Side-chain swaps in an antibody Fv designed against HARBI1

The target is the putative nuclease HARBI1 from Clupeocephala, possibly a single domain of it.

Target sequence: MCPSGFPNVIGAIDCTHVPIKAPPGPNEGDFVNRKGFHSVNVQMVCDSMFHITNVEAKWPGSVHDSRIFRESHLCTLFERGDFDGILLGDRGYACRQYFMTPFPEPNPGPQTRYNAALARTRARIEMTFGQLKGRFQCLKSLRVAPDRACDIIVACAILHNIATIRKERTPVVGVQPDDDLQPVHLDQPSGRAARDRIVEHHFSI

Starting Fv, numbered sequentially along each chain: VH: QVQLKESGPGLVAPSQSLSITCTVSGFPLRFYRVNWVRQPPGKGLEWLGMIDNQGVAYYNSALKSRLSISKDNSKSQVFLKMNSLHTDDTARYYCARNGSYRLRYWGQGTTLTVSS VL: DIQMTQSPASLSASVGETVTITCRASGNVDYFLAWYQQKQGKSPQLLVYYLSSLADGVPSRFSGSGSGTQYSLKINSLQPEDFGSYYCQHSDFTSWTFGGGTKLEIK

Predicted starting complex, target first:
């Protein structure tokens, strides 16, 4: 059974910024994100059980989510066919055959239902970030060098999964709004075709 | 390493039932769909059916009344059952792992002969 | 269900030639087409997926193309190891369909 309405979902993907202290030296600016603070930009994938199934913690805060995915080992594995199913992301990612993103201006009816179901299902990754940062307060501001910050982030993700498997209480924290969208021309035509087929098969009543 | 291996009875009489097992390794079965494909001697490939990661099976419409696909995730096994065998069911039977609209990983196949 | 009609059923060619195998679909298959090679006595091997993407390790002399209901696999500069059978394949969420196959024999 697929409670999201989507077929064969592997996970929801997004990035979160983990604040760090300004690193010394000439590369400080690489870590300044669009909101003006120093961070590491961390890609994560979660499943329907709120388990973190992939972590990419090595990118300075100035790097966009779409580039992190495109250059990730995860992207390489998907392109090789090492996974069976789809990732769900926001409009900041390019639509691909295995990577579903929302319509920027959906037509009423099936496309609107697709976007609503996508947003509902993607809420899991945002809730996962909130759970992670709620449980591990150090992730709200890491006062260490970027390399050590990345190690701490991965350790916290592992401990989050242990806590989630044991069904420990999970706090609900606020969702961070993000209006920084990628241009539509980055979508693959074959990705848009796959999205249209999902709309036809699963969201057309 | 991803591997699939089919095992079955080899020889079965007409009107009897077939049971073939696909044993997989190198990946967790619960996250992947698995297909069954057969090939009669000297003929082409024929898709029989698929079982998804949630255990829901889908079948070739021409054969669906005779087919049953199931799995046991804890044993890493997928099962194909076919009833009311004919000599036309003589073929090599393969299991293959799904991946994003493609079948990258195939078993070696097992031969079934339906003969009296 | 989409039906796939493959032509020719059999093809003979010399090493170094360029050959084209055609697959006609009963409806629009878009990017959901794959090609497989099967050598005598062996399991099928994936060549092309998503219409035109080469699987790992497949030489660049292979290429897939097409649109609408007509699709092709092209093999440039044919090599001795290319003989065997070739199958197109369409997939949907609930069903998969193979073409009838093309036997490629090297003269």
């Amino acid at each position: 059974m697929c409670p999201s309405g989507f077929p064969n979902v592997i996970g929801a993907i997004d990035c979160t910024h983990v604040p760090i202290k300004a690193p010394p030296g000439p590369n400080e600016g690489d870590f300044v994100n669009r909101k003006g603070f120093h961070s590491v930009n961390v890609q994560m994938v979660c499943d329907s059980m709120f388990h973190i199934t992939n972590v990419e913690a090595k990118w300075p805060g100035s790097v966009h989510d779409s580039r992190i995915f495109r250059e990730s080992h995860l992207c390489t594995l998907f392109e090789r066919g090492d996974f069976d199913g789809i990732l769900l992301g926001d409009r900041g990612y390019a639509c691909r055959q295995y990577f579903m993103t929302p319509f920027p201006e959906p037509n009423p009816g099936p496309q609107t239902r697709y976007n609503a179901a996508l947003a509902r299902t993607r809420a899991r990754i945002e809730m996962t970030f909130g759970q992670l940062k709620g449980r591990f307060q150090c992730l709200k501001s890491l006062r260490v060098a970027p390399d050590r910050a990345c190690d701490i982030i991965v350790a916290c993700a592992i401990l989050h999964n242990i806590a989630t498997i044991r069904k420990e209480r999970t706090p609900v924290v606020g969702v961070q709004p993000d209006d920084d969208l990628q241009p539509v021309h980055l979508d693959q035509p074959s990705g848009r075709a796959a999205r249209d087929r999902i709309v036809e098969h699963h969201f057309s009543i | 390493q991803v591997q699939l291996k089919e095992s079955g009875p080899g020889l079965v009489a007409p009107s009897q039932s077939l049971s073939i097992t696909c044993t997989v390794s190198g990946f967790p079965l619960r996250f992947y769909r698995v297909n069954w494909v057969r090939q009669p001697p000297g003929k082409g490939l024929e898709w029989l059916g698929m079982i998804d990661n949630q255990g829901v099976a889908y079948y070739n419409s021409a054969l669906k009344s005779r087919l049953s696909i199931s799995k046991d995730n804890s044993k890493s096994q997928v099962f194909l059952k076919m009833n009311s065998l004919h000599t036309d069911d003589t073929a090599r039977y393969y299991c293959a792992r799904n991946g994003s609209y493609r079948l990258r990983y195939w078993g070696q196949g097992t031969t079934l002969t339906v003969s009296s | 269900d989409i039906q796939m009609t493959q032509s020719p059923a059999s093809l003979s060619a010399s090493v170094g030639e360029t050959v084209t195998i055609t697959c006609r679909a009963s409806g629009n298959v878009d990017y959901f087409l794959a090609w497989y090679q099967q050598k005598q006595g062996k399991s099928p091997q994936l060549l092309v997926y998503y219409l035109s993407s080469l699987a790992d390790g497949v030489p660049s002399r292979f290429s897939g193309s097409g649109s609408g209901t007509q699709y092709s696999l092209k093999i440039n500069s044919l090599q001795p190891e290319d003989f065997g059978s070739y199958y197109c394949q369409h997939s949907d969420f609930t069903s998969w369909t193979f073409g009838g196959g093309t036997k490629l024999e090297i003269k």

Nothing here was tested at the bench: all structures and effects on binding are model predictions.

The first candidate carries heavy-chain Q54N in CDR-H2, where Gln54 only grazes target Cys2. The swap is predicted to be harmful, and the starting design remains the reference. The variant cannot be placed reliably on the target, which so marginal a contact does not explain.

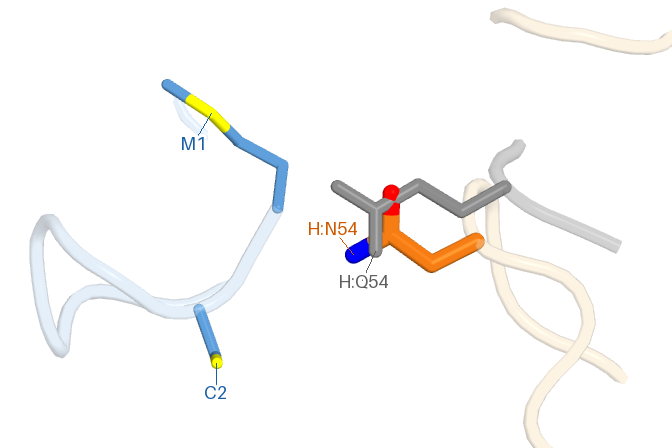
Heavy-chain Q54N near target Met1 and Cys2, with the old side chain gray, the new one orange and target residues blue. Dashes in these pictures mark polar contacts in a single prediction; the discussion ignores those that don't recur across predictions.

Heavy-chain R33Q replaces a CDR-H1 arginine that lies against target Asp84, forming a salt bridge and a backbone hydrogen bond with it. This is predicted to be very harmful. No dependable binding mode emerges, probably because neutral glutamine cannot balance the aspartate's charge.

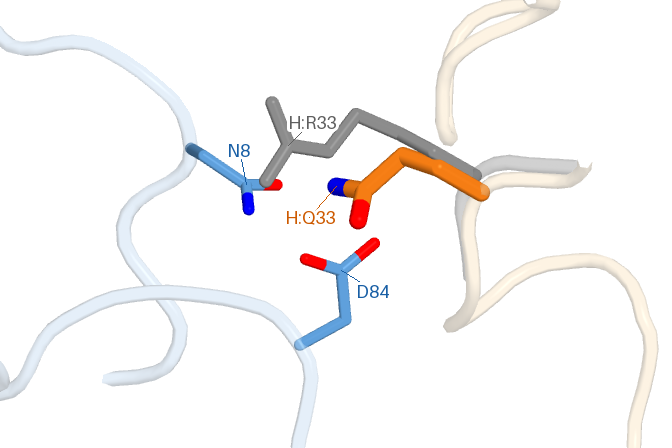
Heavy-chain R33Q, laid onto the earlier design's pose, with target Asn8 and Asp84.

Heavy-chain Y32F+G99A alters two loops. In CDR-H1, Tyr32 hydrogen-bonds to the target Asp82 backbone and rests on Phe83 and Asp84; in CDR-H3, Gly99 skims target Gly81, Phe83 and Asp84. Predicted to be very helpful, the pair becomes the reference. Phe32 lies along target Asp82 to Asp84, Ala99 meets Gly81, and heavy-chain Ser100 gains a backbone hydrogen bond to Asp84. A closer nonpolar fit may outweigh the lost hydroxyl, but neither swap can be credited alone.

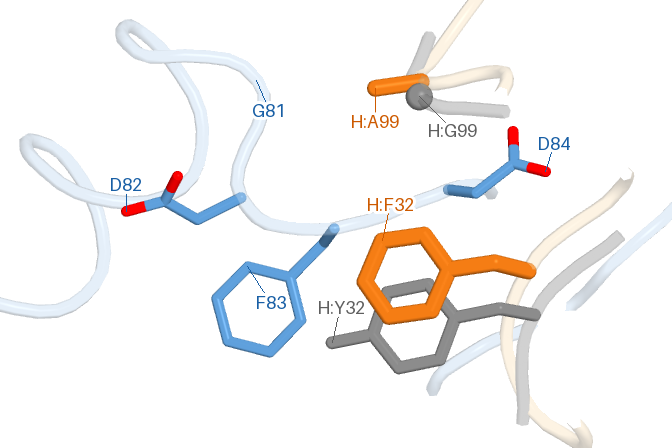
Heavy-chain Y32F+G99A with target Gly81, Asp82, Phe83 and Asp84.

Heavy-chain A99W enlarges the alanine that sits against target Gly81. The change is predicted to be strongly harmful. The complex no longer takes a well-defined arrangement, suggesting that an indole is too bulky this close to the target loop.

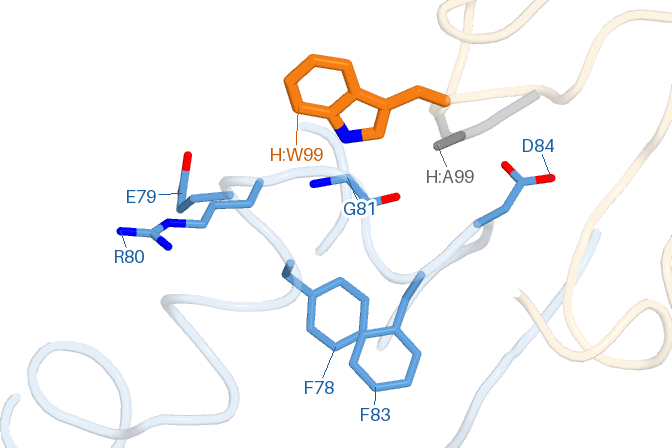
Heavy-chain A99W beside target Phe78 to Gly81, Phe83 and Asp84.

In light-chain CDR-L3, D92Q replaces an aspartate that makes only glancing contact with target Arg197. It is predicted to be harmful. Gln92 is equally peripheral, but Arg197 loses its hydrogen bonds to light-chain His90 and the Val29 backbone. The negative charge may help hold that arginine in position.

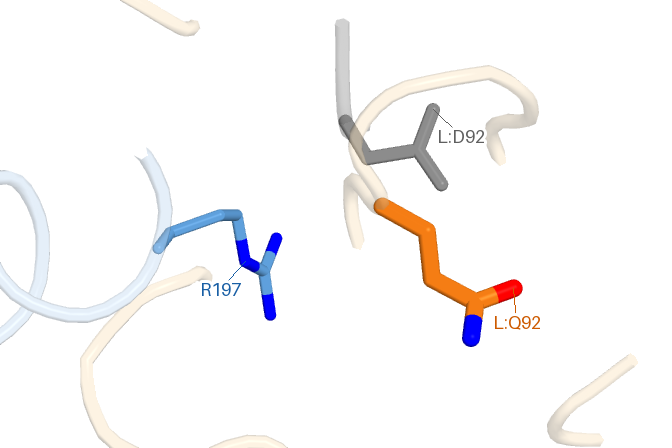
Light-chain D92Q with target Arg197.

Heavy-chain N53Q lengthens a CDR-H2 amide that hardly reaches target Asn8 and Asp84. This candidate is predicted to be helpful and takes over as the reference. Gln53 leans on target Asn8 and hydrogen-bonds to it and to both the side chain and backbone of Asp84. The extra methylene seems to supply the needed reach, although light-chain Val29 loses its bond to target Arg197.

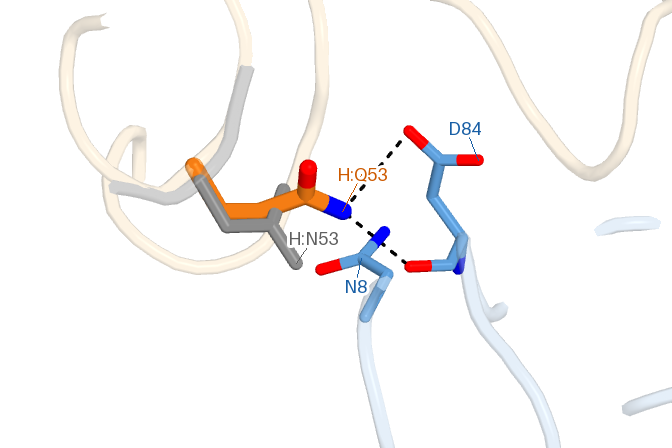
Heavy-chain N53Q with target Asn8 and Asp84.

Another candidate combines heavy-chain R102Y + light-chain F93L. Arg102, in CDR-H3, hydrogen-bonds to the target Glu79 backbone, while Phe93, in CDR-L3, nestles among target Pro7, Arg197, Ile198, His201 and His202. Together the swaps are predicted to be very harmful. Tyr102 only brushes target Glu79 to Gly81, and Leu93 keeps just His201. Hydrogen bonds from heavy-chain Gln53 to target Asp84 and from light-chain Ser91 to target Arg197 also disappear. Either the lost guanidinium or the lost ring could be responsible.

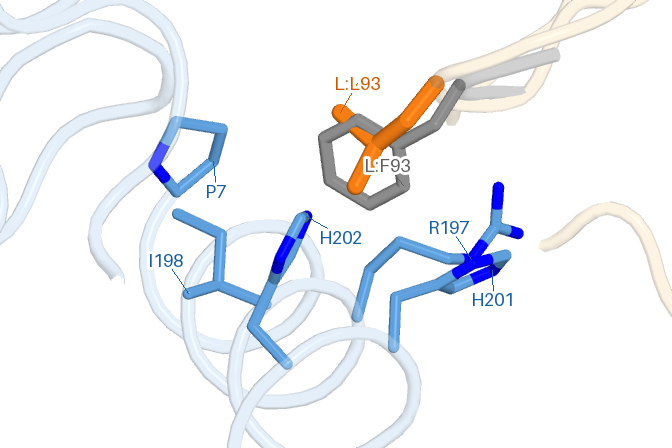
Light-chain F93L with target Pro7, Arg197, Ile198, His201 and His202.

Heavy-chain R102S changes the same arginine alone, shortening the side chain that bonds to the target Glu79 backbone. This is predicted to be highly harmful. Ser102 has no stable partner, presumably being too short. Heavy-chain Gln53 and Ser100 lose hydrogen bonds to target Asp84, and heavy-chain Arg97 loses its bond to target Gly81. New contacts from heavy-chain Asn98 to target Asp84 and light-chain Tyr50 to target Ser190 evidently do not compensate.

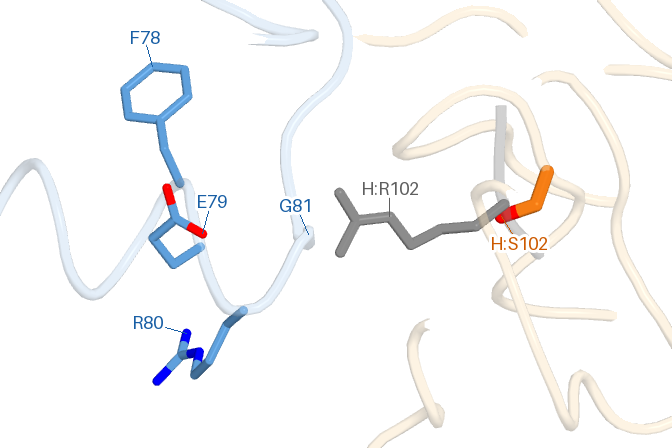
Heavy-chain R102S with target Phe78, Glu79, Arg80 and Gly81.

Light-chain D30W puts a large ring in CDR-L1, where Asp30 just skirts target Ala193. The swap is predicted to be harmless but no gain, so the reference keeps aspartate. Trp30 engages Ala193 no more closely, consistent with a position at the rim of the interface.

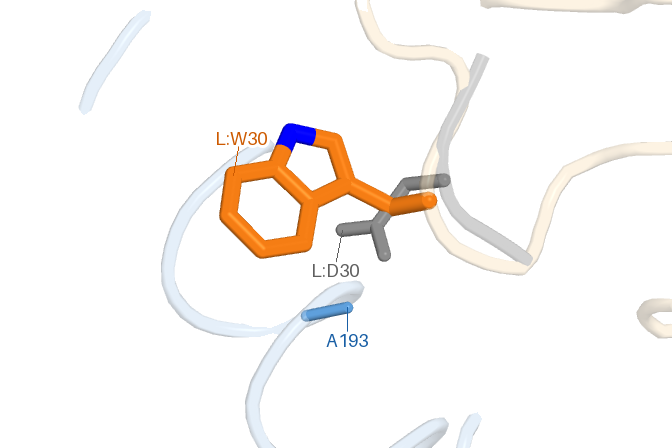
Light-chain D30W with target Ala193.

Heavy-chain F32I removes the ring lying along target Asp82, Phe83 and Asp84, and is predicted to be very harmful. The variant has no trustworthy placement. Tyrosine and phenylalanine both sit against this loop, so it probably suits a flat aromatic face better than a branched aliphatic group.

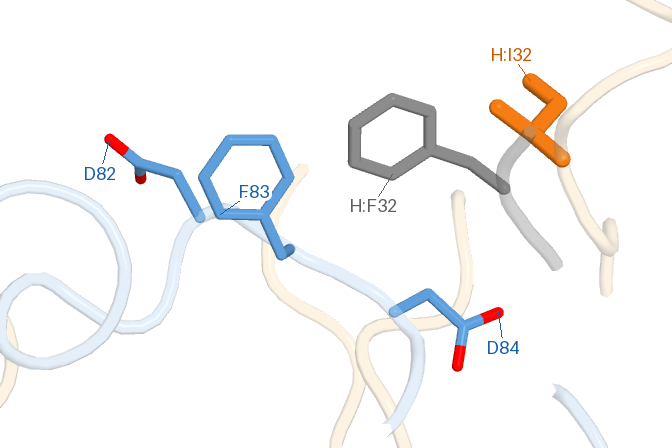
Heavy-chain F32I with target Asp82, Phe83 and Asp84.

Light-chain Tyr31, in CDR-L1, covers Pro189, Ser190 and Ala193 on a target helix. Replacing it through Y31T is predicted to be strongly harmful. Thr31 reaches only Ser190, and light-chain Phe93 loses target His202. A hydroxyl on a short side chain apparently cannot stand in for the ring.

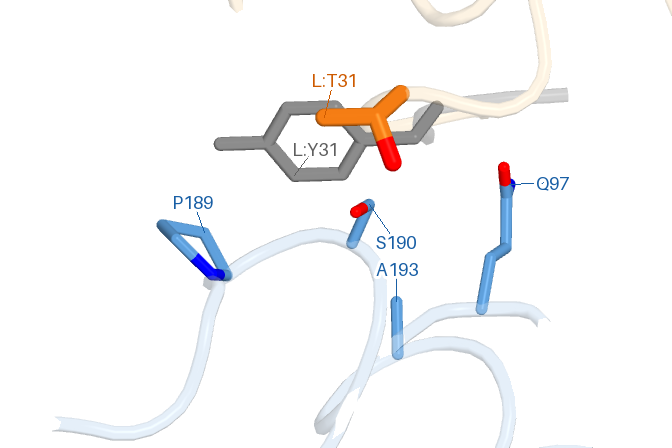
Light-chain Y31T with target Gln97, Pro189, Ser190 and Ala193.

Light-chain Y31V places a nonpolar residue over the same helical patch. This too is predicted to be very harmful. Val31 scarcely meets target Ala193, and heavy-chain Gln53 loses a hydrogen bond to target Asp84, though heavy-chain Arg33 gains contact with target Asn8 and light-chain Asp92 with target His201. Threonine and valine differ in polarity but fare alike, pointing to lost surface coverage as the cause.

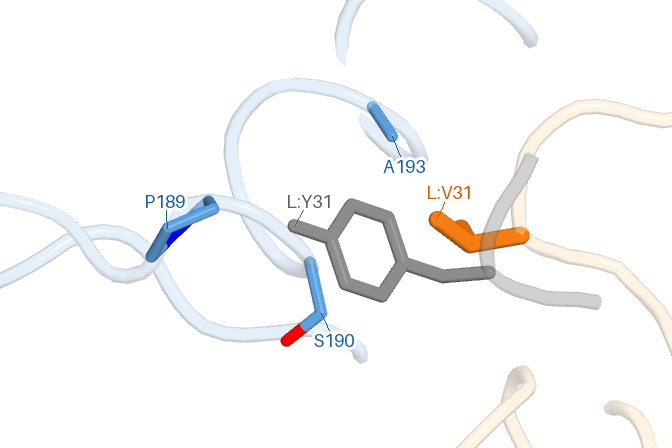
Light-chain Y31V with target Pro189, Ser190 and Ala193.

Heavy-chain S100N changes a CDR-H3 serine whose backbone hydrogen-bonds to target Asp84. The swap is predicted to be helpful and enters the reference. Asn100 keeps that bond, adds others to the target Phe83 and Gly85 backbones, and settles against Asp84 and Gly85. Light-chain Tyr50 gains a hydrogen bond to target Gln97, while heavy-chain Ala99 eases away from target Gly81. An amide both donates and accepts hydrogen bonds, which likely suits this loop's exposed backbone.

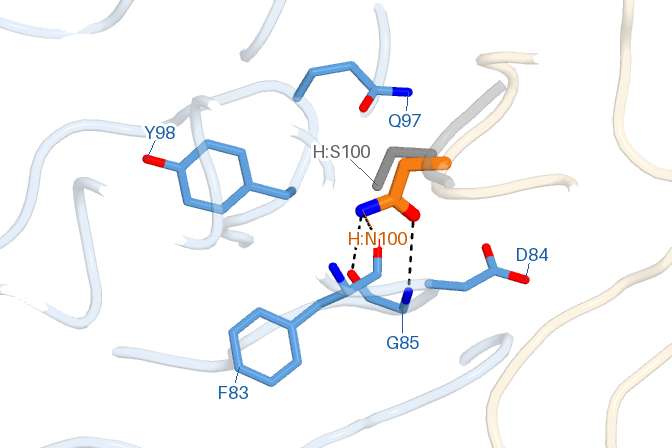
Heavy-chain S100N with target Phe83, Asp84, Gly85, Gln97 and Tyr98.

Heavy-chain R102F replaces the arginine that now both bonds to the target Glu79 backbone and rests on Gly81. It is predicted to be harmful. Phe102 makes no lasting contact, and heavy-chain Asn100 loosens from target Phe83 and Asp84, despite gains elsewhere that include a bond from light-chain Tyr49 to target Glu79. Serine, tyrosine and phenylalanine all lose position 102's backbone bond, suggesting that it needs a long, charged donor.

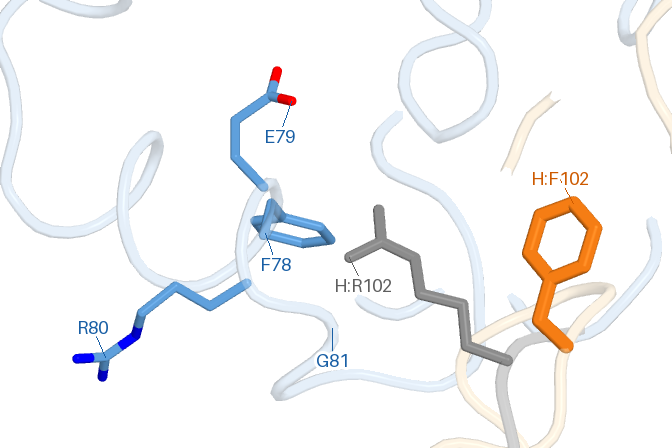
Heavy-chain R102F with target Phe78, Glu79, Arg80 and Gly81.

In CDR-H1, heavy-chain F31K exchanges a ring in faint contact with target Asp84 for a positive charge. The effect is predicted to be neutral, leaving the reference unchanged. Lys31 stays just as remote and forms no salt bridge, so this side chain probably contributes little.

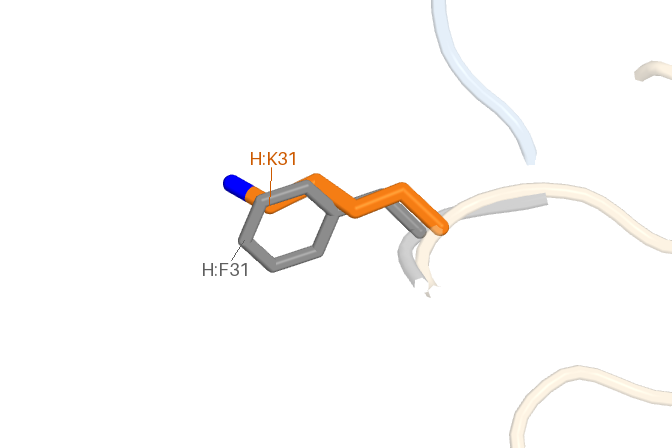
Heavy-chain F31K, with no target residue close enough to be drawn.

Heavy-chain N98V replaces a CDR-H3 asparagine now at the fringe of target Asp84. Predicted to be harmless but no better, it is not carried forward. Val98 presses on Asp84, and heavy-chain Arg102 and light-chain Tyr49 gain bonds to the target Phe78 and Glu79 backbones, respectively. However, heavy-chain Asn100 loosens from target Phe83 and Asp84, so gains and losses appear to cancel.

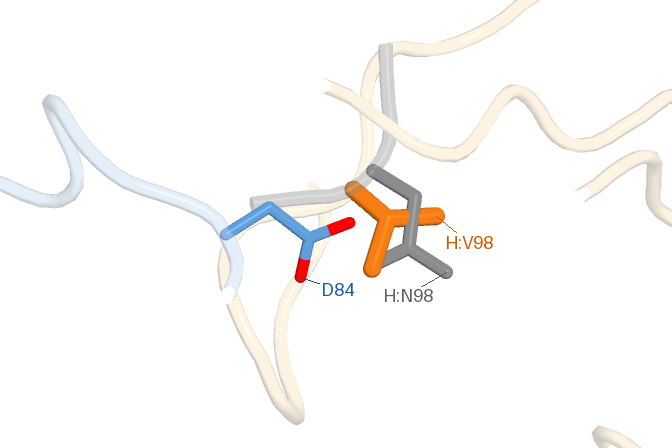
Heavy-chain N98V with target Asp84.

Heavy-chain A99Y + light-chain F93Y introduces two tyrosines. Ala99 lightly borders target Gly81, Phe83 and Asp84, while Phe93 occupies the patch formed by target Pro7, Arg197, Ile198, His201 and His202. The combination is predicted to be very harmful. Tyr99 bonds to the target Phe78 backbone and contacts Gly81 and Phe83, but heavy-chain Gln53 and Asn100 lose interactions with that loop. Tyr93 gives up target Arg197 and Ile198. Crowding at position 99 would fit the tryptophan result, although the two swaps cannot be separated.

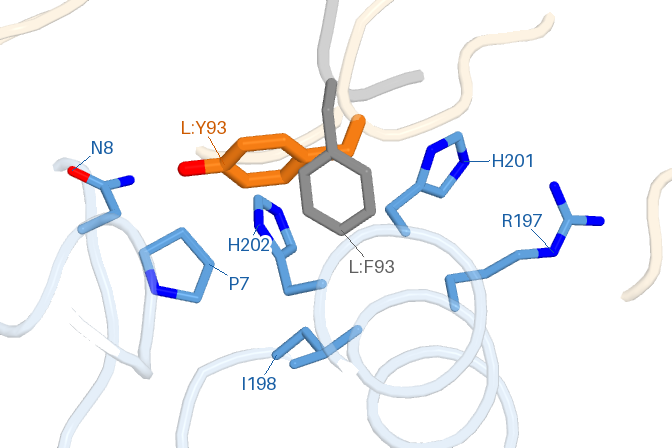
Light-chain F93Y with target Pro7, Asn8, Arg197, Ile198, His201 and His202.

The best design carries heavy-chain Y32F+N53Q+G99A+S100N with an unchanged light chain. It is predicted to be much better than the start, and its interface is modelled with confidence.

Best design: VH: QVQLKESGPGLVAPSQSLSITCTVSGFPLRFFRVNWVRQPPGKGLEWLGMIDQQGVAYYNSALKSRLSISKDNSKSQVFLKMNSLHTDDTARYYCARNANYRLRYWGQGTTLTVSS VL: DIQMTQSPASLSASVGETVTITCRASGNVDYFLAWYQQKQGKSPQLLVYYLSSLADGVPSRFSGSGSGTQYSLKINSLQPEDFGSYYCQHSDFTSWTFGGGTKLEIK

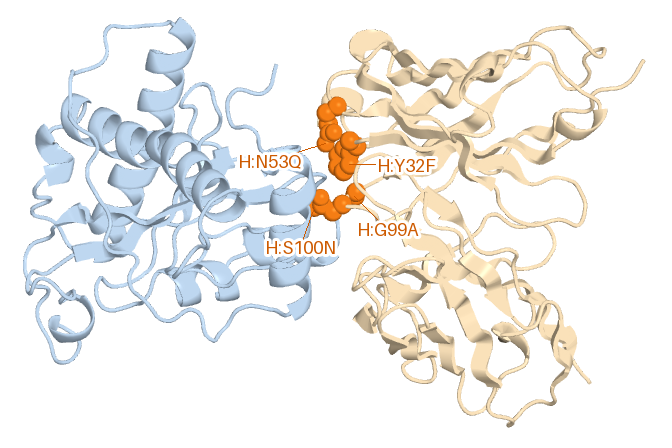
The final complex, with the target pale blue, the binder pale orange and side chains that differ from the start as orange spheres.

The predictions favor a heavy chain that grips target Glu79 to Gly85, centred on Asp84. That calls for a positive charge at position 33, an aromatic ring at 32, and amides of the right reach, glutamine at 53 and asparagine at 100. Heavy-chain Arg102, Arg104 and Arg97 bond to the target backbone at Glu79, Arg80 and Gly81, respectively, though only Arg102 was varied.

On the light chain, the predictions favor aromatic coverage of the target's helical surface: Tyr31 over Pro189 to Ala193, Phe32 beside Ala194 and Arg197, and Phe93 against Ile198, His201 and His202. Light-chain Tyr50 engages target Gln97, and Ser91 and probably Asp92 support target Arg197. Light-chain position 30 and heavy-chain positions 31 and 98 tolerate the swaps tried. The changes to avoid are bulk at heavy-chain 99, loss of heavy-chain Arg33 or Arg102, shortening of heavy-chain Gln54, neutralizing light-chain Asp92, and small branched residues in place of the contact rings.